User: How can an antibody grip a surface that mixes exposed hydrophobic side chains with arginines and loop backbone, covering the greasy parts without stranding the polar ones? The target is a DUF6883 domain-containing protein from Thermus.

Target: MALGFSPEAPEALEEALLRHTEEAEEVARRPGFLGQGLVLVLRGPLRGPRREVLLQSVWYLEEEGAAARLVTAYPWRGR

Starting Fv: VH: DVQLQESGPGLVKPSQSLSLTCTVTGYSITSEGLYNWIRQFPGNKLEWMGYIDYDDILIYNPSLKSRISITRDTSKNQFFLQLNSVTTEDTATYYCAIVISGTLYWGQGTLVTVSA VL: DIVLTQSPTIMSVSPGEKVTLTCSASSSIGSNYLYWYQQKPGSSPKVWIYSASKLASGVPARFSGSGSGTSYSLTISSMEAEDAASYFCLQDANYLPTFGGGTKLELK

Backbone model:
């Protein structure tokens, strides 16, 4: 946990991810697997207690306007 | 027209890494599509492992996230699976598969046995 | 995860008999997200039915699919020898596609 998050206190990570979603830029929008649903890709800062990173996060919605679920996230290195 | 062929070692020892190559002909992997790995265990259970898309967007099955890596080499029209820290429970037939316009195209499958 | 349950694991059916294979989902899914695949020994799976009820190209008319919510079925109106295979349901209603455990359909 180079960012300083504790697995025993998940609320800090959840709050940091919410801020990430508010500050991030949408960099891609895709249909889901086999053409159903919606995948959104966001890129922006994730601020941990110790440091921040540029994060790429991937979110899934069953349809436009539905609640989003985090699929995956990883540091973005600009490839 | 699209053809997929898996290749790689058929036998891997526990704690090592499993590495497979999918060679694609009849379709460019830079084209729109999802480039997947799917495995079938003894007893026929199927598991979707993850994909890389044409823009290098990655989605992995959460059960594998700490161990899986999917990459590609567009100059060779190939994409790859690496699964780290394997156990005998990773013995399966591994398929590469491409989603093009909502249709899933499967490779031939390759058996990988994890055994001491 | 949406768990798809198929039973029985093996079904033996005489030629000409009606066959009904079932797929139960752990939570409700839209029928557009439900697929059936046929797999013969030594071959990869092939899409057979999509959107719960629509036949893939080349699938004989004796096949049909139905269902909604948590309950789906594949029906063969009259069993033929070439229909002996394993049949899997698949859902893609979320980012994690999942397969049923399959039913092996054998000719008696």
């Amino acid at each position: 946990m180079a960012l300083g998050f504790s697995p025993e206190a998940p609320e800090a990570l959840e709050e940091a991810l919410l801020r990430h979603t508010e500050e991030a830029e949408e960099v891609a929008r895709r249909p889901g697997f086999l053409g159903q649903g919606l995948v959104l890709v966001l890129r922006g800062p994730l601020r941990g207690p110790r440091r921040e990173v540029l994060l790429q996060s991937v979110w899934y919605l069953e349809e436009e306007g539905a609640a989003a679920r985090l699929v995956t996230a990883y540091p973005w290195r600009g490839r | 027209d699209v053809q997929l062929q898996e290749s790689g070692p058929g036998l891997v020892k526990p704690s090592q890494s499993l590495s497979l190559t999918c060679t694609v002909t009849g379709y460019s992997i830079t084209s729109e599509g999802l480039y997947n790995w799917i495995r079938q265990f003894p007893g026929n259970k199927l598991e979707w492992m993850g994909y890389i898309d044409y823009d290098d967007i990655l989605i992995y099955n959460p059960s594998l996230k700490s161990r899986i890596s999917i990459t590609r080499d567009t100059s060779k029209n190939q994409f790859f699976l690496q699964l780290n820290s394997v156990t005998t429970e990773d013995t399966a037939t591994y398929y590469c598969a491409i989603v093009i316009s909502g249709t899933l195209y499967w490779g031939q499958g390759t058996l990988v046995t994890v055994s001491a | 995860d949406i768990v798809l349950t198929q039973s029985p694991t093996i079904m033996s059916v005489s030629p000409g008999e009606k066959v009904t294979l079932t797929c139960s989902a752990s939570s409700s899914i839209g029928s557009n997200y439900l697929y059936w695949y046929q797999q013969k020994p030594g071959s990869s799976p092939k899409v057979w039915i999509y959107s719960a009820s629509k036949l893939a190209s080349g699938v004989p008319a004796r096949f049909s699919g139905s269902g909604s919510g948590t309950s789906y079925s594949l029906t063969i109106s009259s069993m033929e020898a070439e229909d002996a295979a394993s049949y899997f349901c698949l859902q893609d209603a979320n980012y994690l596609p999942t397969f049923g455990g399959g039913t092996k359909l054998e000719l008696k």

Reply: It has to match each patch in size and polarity. All structures and outcomes here are computed by structure prediction, not measured. Antibody residues are marked HC (heavy chain) or LC (light chain), numbered sequentially along each; unmarked residues belong to the target. Initially, both chains surround the loop bearing Phe33 and Leu34, while CDR-H2 meets Arg30.

User: What does HC G102S do in CDR-H3?

Reply: Predicted binding is essentially unchanged. Glycine only grazes Leu34, whereas serine hydrogen-bonds to its backbone, but LC Tyr33 loses a hydrogen bond to the Glu62 backbone. The starting design remains the incumbent, the best so far.

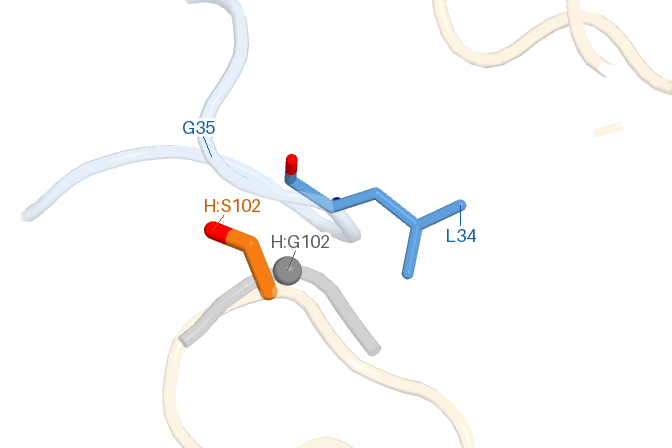
HC G102S near Leu34 and Gly35, with the old side chain gray, the new one orange and target residues blue. Each close-up shows one of several predicted models, with close polar atoms joined by dashes; the description keeps to bonds found in a majority of the models.

User: And LC N94M, in CDR-L3?

Reply: The prediction is a tie, so the incumbent stays. Asparagine scarcely reaches Tyr60 and Arg69; methionine rests against Arg69 and adds a backbone hydrogen bond, without evident benefit.

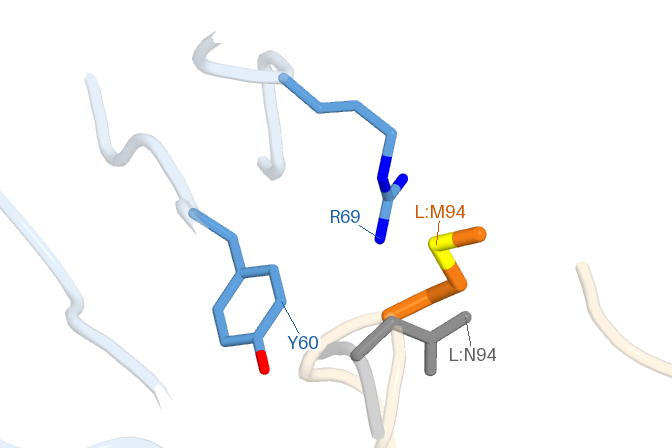
LC N94M beside Tyr60 and Arg69.

User: What about its neighbor, LC Y95D?

Reply: This variant comes out far ahead in the prediction and becomes the incumbent. Tyrosine lay against Tyr60 and Val71. Aspartate hydrogen-bonds to the Phe33 backbone and contacts Phe33, Val39 and Tyr60. Arg30 also changes partners, gaining HC Leu34 and HC Tyr51 while losing its salt bridge with HC Asp55. A compact carboxylate probably suits the loop's backbone better than a bulky ring does.

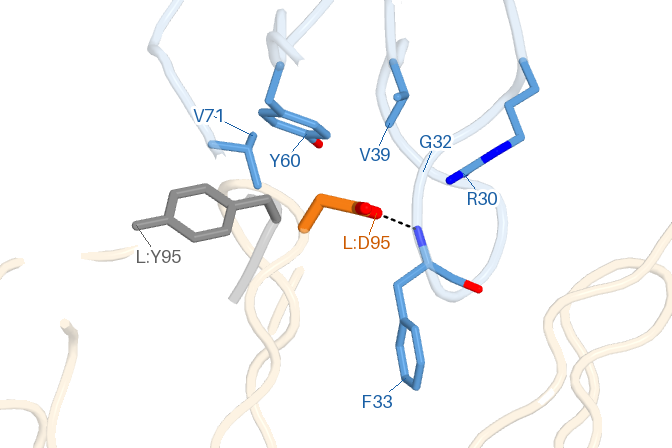
LC Y95D among Arg30, Phe33, Val39, Tyr60 and Val71.

User: How does HC G102F fare?

Reply: It is predicted to destabilize the complex greatly and is dropped. Where glycine brushed Leu34 and Gly35, phenylalanine presses on both and on Pro31, while LC Asn32 and LC Tyr35 lose hydrogen bonds to Gln36. The ring may crowd the loop out of position.

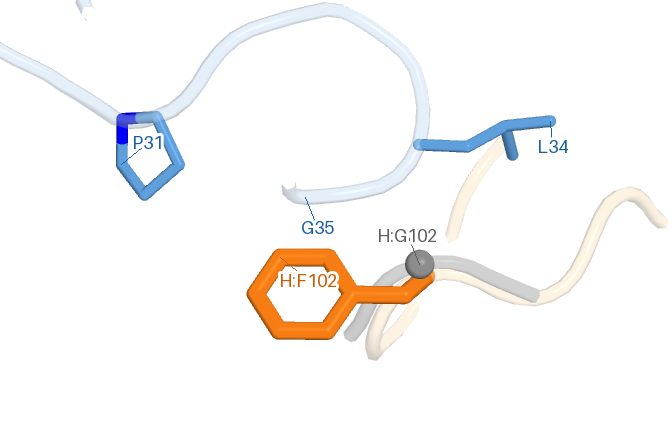
HC G102F with Pro31, Leu34 and Gly35.

User: Suppose we combine LC S31T/Y33S/D95Y?

Reply: The combination is expected to hurt, so it is set aside. LC position 31 makes no lasting contact either way. LC Ser33 loses tyrosine's hydrogen bond to Tyr60 and most contact with Gln36. LC Tyr95 returns to Tyr60 and Val71, giving up the Phe33 backbone bond. Either loss could matter.

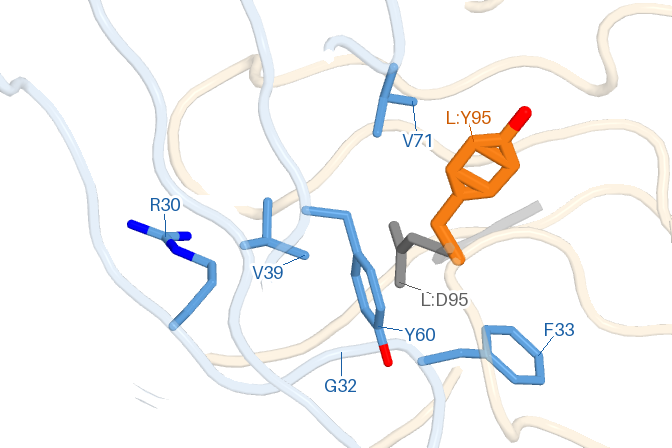
LC D95Y amid Arg30, Phe33, Val39, Tyr60 and Val71.

User: What happens with LC P97I?

Reply: Predicted binding holds level, and the incumbent stands. Both nonpolar side chains touch Phe33. LC Asp95 gains a salt bridge with Arg30, but HC Trp48 loses contact with Phe33.

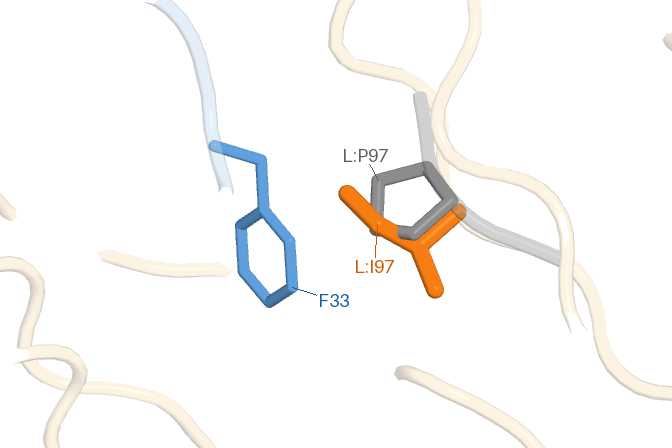
LC P97I next to Phe33.

User: And HC G102S, now with LC Asp95 present?

Reply: Again no real change is predicted, and it is not kept. Serine turns glycine's glancing contact into a hydrogen bond with the Leu34 backbone, while HC Asn36 leaves Phe33.

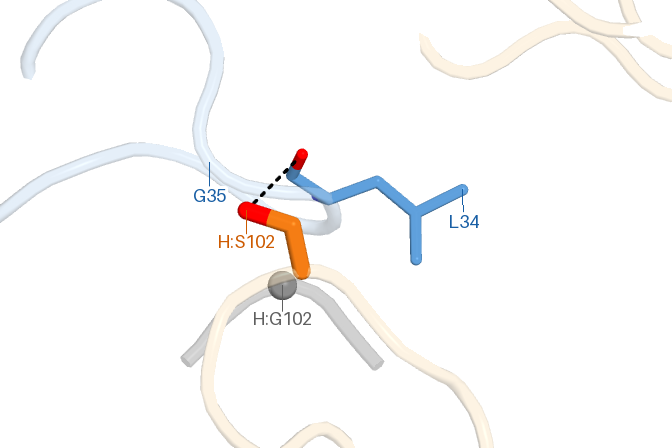
HC G102S beside Leu34 and Gly35.

User: What about HC S101D, next door?

Reply: It is neutral in the prediction, leaving the incumbent in place. Neither serine nor aspartate has a stable target contact at this CDR-H3 position.

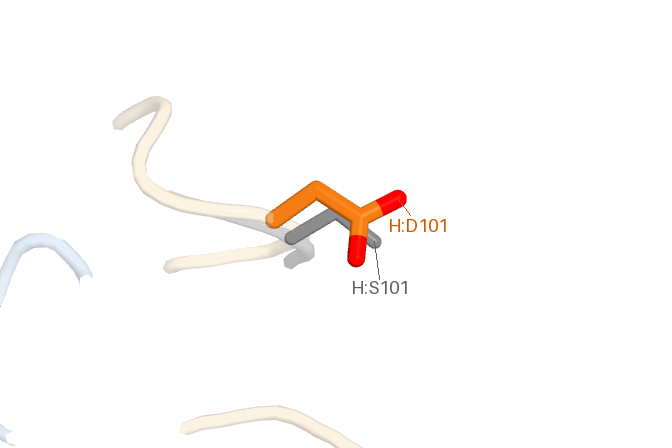
HC S101D, with no target residue near enough to draw.

User: And HC S101D together with LC N94M/P97I?

Reply: Predicted binding is improved, making this the incumbent. HC Asp101 still touches no target residue consistently. LC Met94 keeps the Tyr60 contact and swaps asparagine's hydrogen bond to Arg69 for packing, while LC Ile97 replaces proline against Phe33. Elsewhere, HC Asp53 and HC Tyr54 settle against Arg30, and HC Leu58 against Tyr74. Each mutation was neutral alone, so small effects may be adding up.

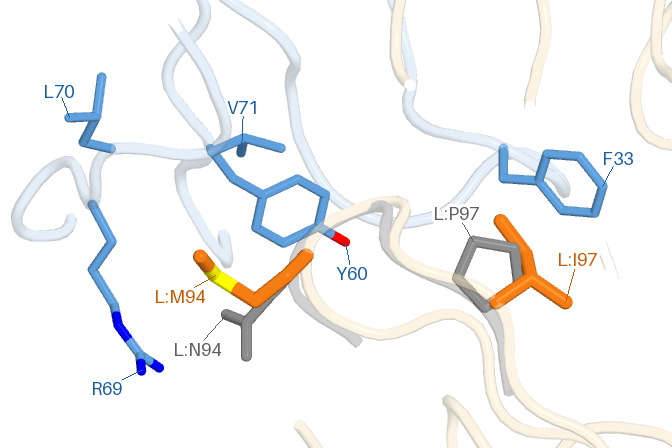
LC N94M/P97I with Phe33, Tyr60, Arg69 and Val71.

User: How about HC I59V with LC D95Y/I97P?

Reply: This variant falls behind in the prediction and is discarded. The shorter HC Val59 leaves Val58 and Val71 for Thr72, and LC Pro97 still meets Phe33. LC Tyr95 packs broadly but forfeits aspartate's Arg30 salt bridge and Phe33 backbone bond. That fits the earlier preference for aspartate, though this variant cannot isolate it.

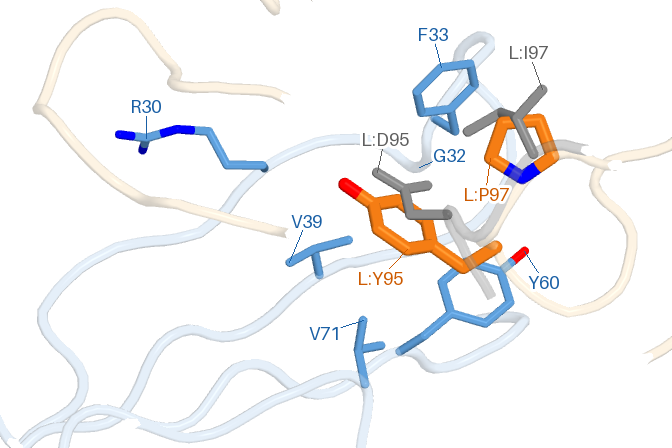
LC D95Y/I97P around Arg30, Phe33, Val39, Tyr60 and Val71.

User: What if HC G102S accompanies LC D92S?

Reply: The pair is expected to enhance affinity and takes over as incumbent. HC Ser102 adds the Leu34 backbone bond that glycine lacks, and LC Ser92 contacts Phe33 as aspartate did. Removing a charge beside that ring may ease its burial, but LC D92S never appears alone, so the credit stays with the pair.

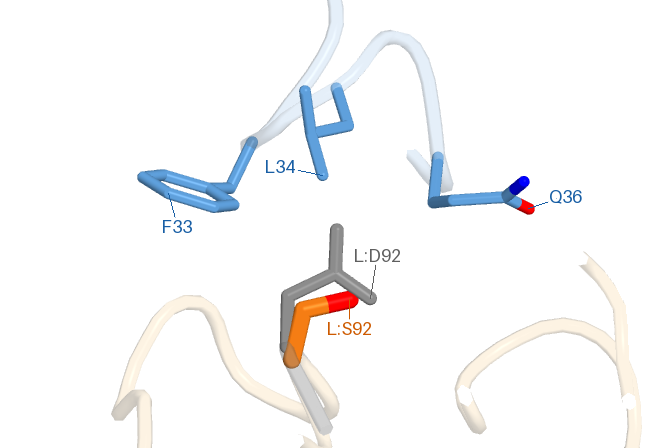
LC D92S near Phe33, Leu34 and Gln36.

User: What does HC L58F do in CDR-H2?

Reply: Predicted affinity stays about the same, as does the incumbent. Leucine and phenylalanine both lie against Tyr74 and hydrogen-bond to it through their backbone. A new backbone bond between HC Asp101 and Gly35 brings no apparent advantage.

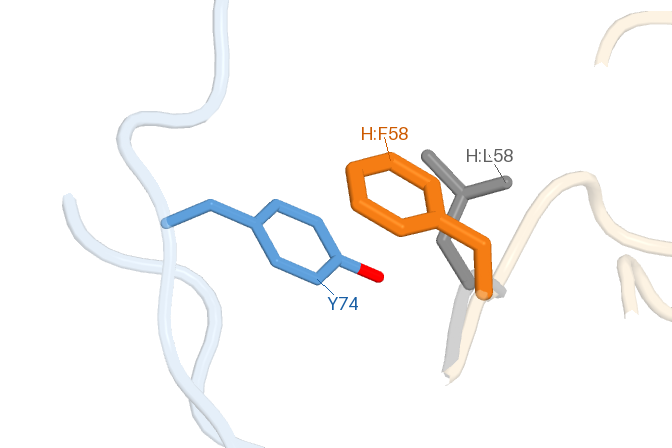
HC L58F alongside Tyr74.

User: And LC I97T?

Reply: Predicted binding is reduced, so isoleucine stays. Both residues contact Phe33, and the contacts alone don't explain the drop. Since proline is also tolerated, this spot plausibly prefers hydrocarbon to a hydroxyl.

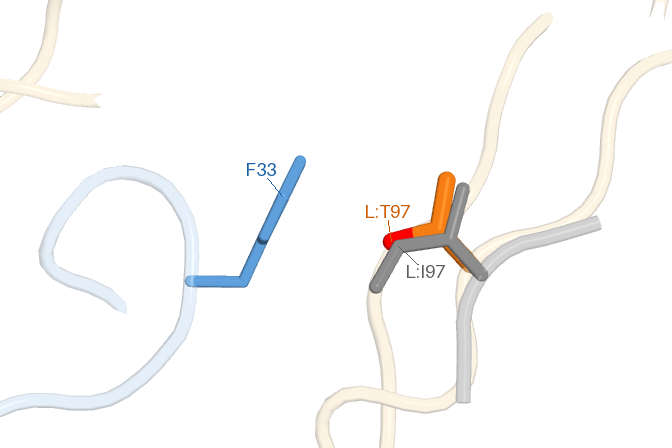
LC I97T beside Phe33.

User: What comes of HC Y51H/L58G?

Reply: It comes out far behind in the prediction and is not retained. HC His51 keeps Phe33 but loses tyrosine's packing and hydrogen bond with Arg30. HC Gly58 gives up leucine's hold on Tyr74, and LC Asp95 no longer packs against Phe33. Two parts of the interface thin at once, so blame cannot be divided.

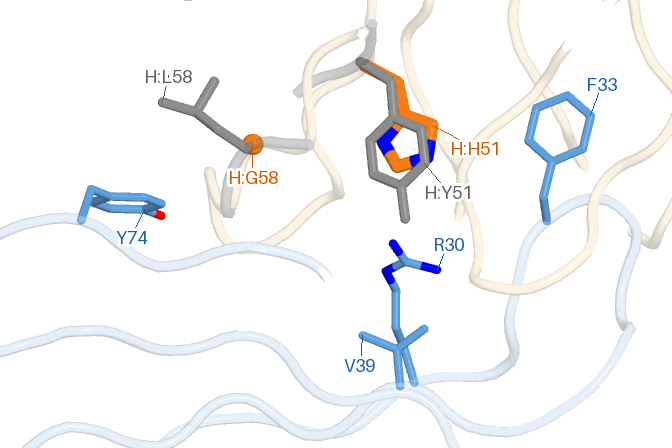
HC Y51H/L58G with Arg30, Phe33, Val39 and Tyr74.

User: How does HC L34V with LC I97K compare?

Reply: A large loss of affinity is predicted, and the incumbent holds. In CDR-H1, HC Val34 loses leucine's contact with Phe33 and only skims Arg30. LC Lys97 still touches Phe33 but brings a charge where isoleucine was nonpolar. HC Tyr51 also leaves that ring, suggesting its pocket is disrupted by either mutation or both.

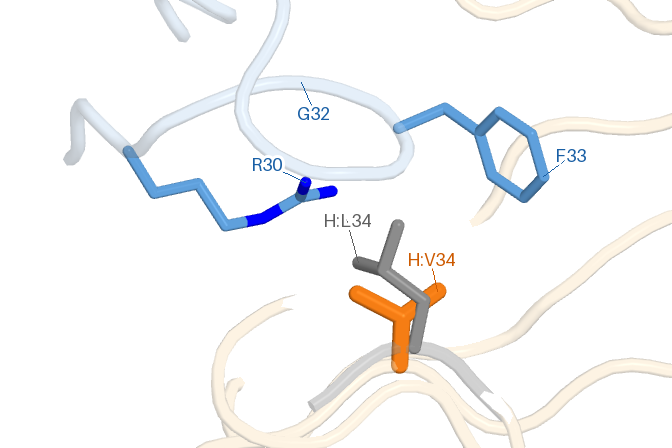
HC L34V near Arg30, Gly32 and Phe33.

User: And HC V99R with LC Y33F/S92D?

Reply: These are expected to hurt badly and are not adopted. HC Arg99 hydrogen-bonds to the Gly32 and Phe33 backbone but loses valine's packing on Leu34. LC Phe33 stays against Gln36 and Tyr60, without the hydroxyl that bonded to Tyr60. LC Asp92 keeps serine's Phe33 contact and adds packing and a backbone bond with Leu34. The new bonds may not repay the cost of burying two charges, though no single cause is isolated.

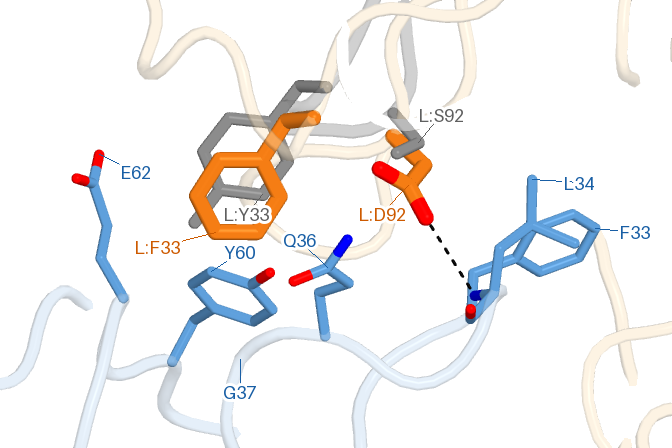
LC Y33F/S92D with Phe33, Leu34, Gln36, Tyr60 and Glu62.

User: Which design is best overall?

Reply: The one carrying HC S101D/G102S and LC D92S/N94M/Y95D/P97I, which is far ahead of the start in the prediction, with a confidently modelled interface.

Its sequence: VH: DVQLQESGPGLVKPSQSLSLTCTVTGYSITSEGLYNWIRQFPGNKLEWMGYIDYDDILIYNPSLKSRISITRDTSKNQFFLQLNSVTTEDTATYYCAIVIDSTLYWGQGTLVTVSA VL: DIVLTQSPTIMSVSPGEKVTLTCSASSSIGSNYLYWYQQKPGSSPKVWIYSASKLASGVPARFSGSGSGTSYSLTISSMEAEDAASYFCLQSAMDLITFGGGTKLELK

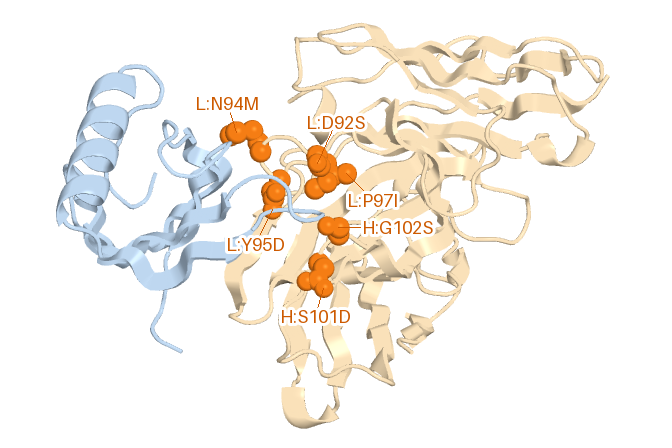
The final complex, with the target pale blue, the binder pale orange and mutated side chains as orange spheres.

User: So what does this target want from a binder?

Reply: The predictions favor a largely nonpolar pocket for Phe33 and Leu34, with polar groups placed precisely around it. HC Leu34, HC Tyr51, HC Val99 and LC Ile97 line that pocket. The clearest preference is aspartate at LC 95, reaching the Phe33 backbone and Arg30, which HC Tyr51 and HC Asp53 also hold. HC 102 should stay small, and serine there is favored together with serine at LC 92.

Around this core, the favored design keeps LC Tyr33 on Gln36 and Tyr60, LC Met94 on Tyr60 and Arg69, HC Ile59 on Val58 and Val71, and a large hydrophobe at HC 58 on Tyr74, although the evidence for these comes mostly from combined mutations. The predictions argue against bulk at HC 102, tyrosine at LC 95, a polar residue at LC 97 and, less certainly, further charges around Phe33.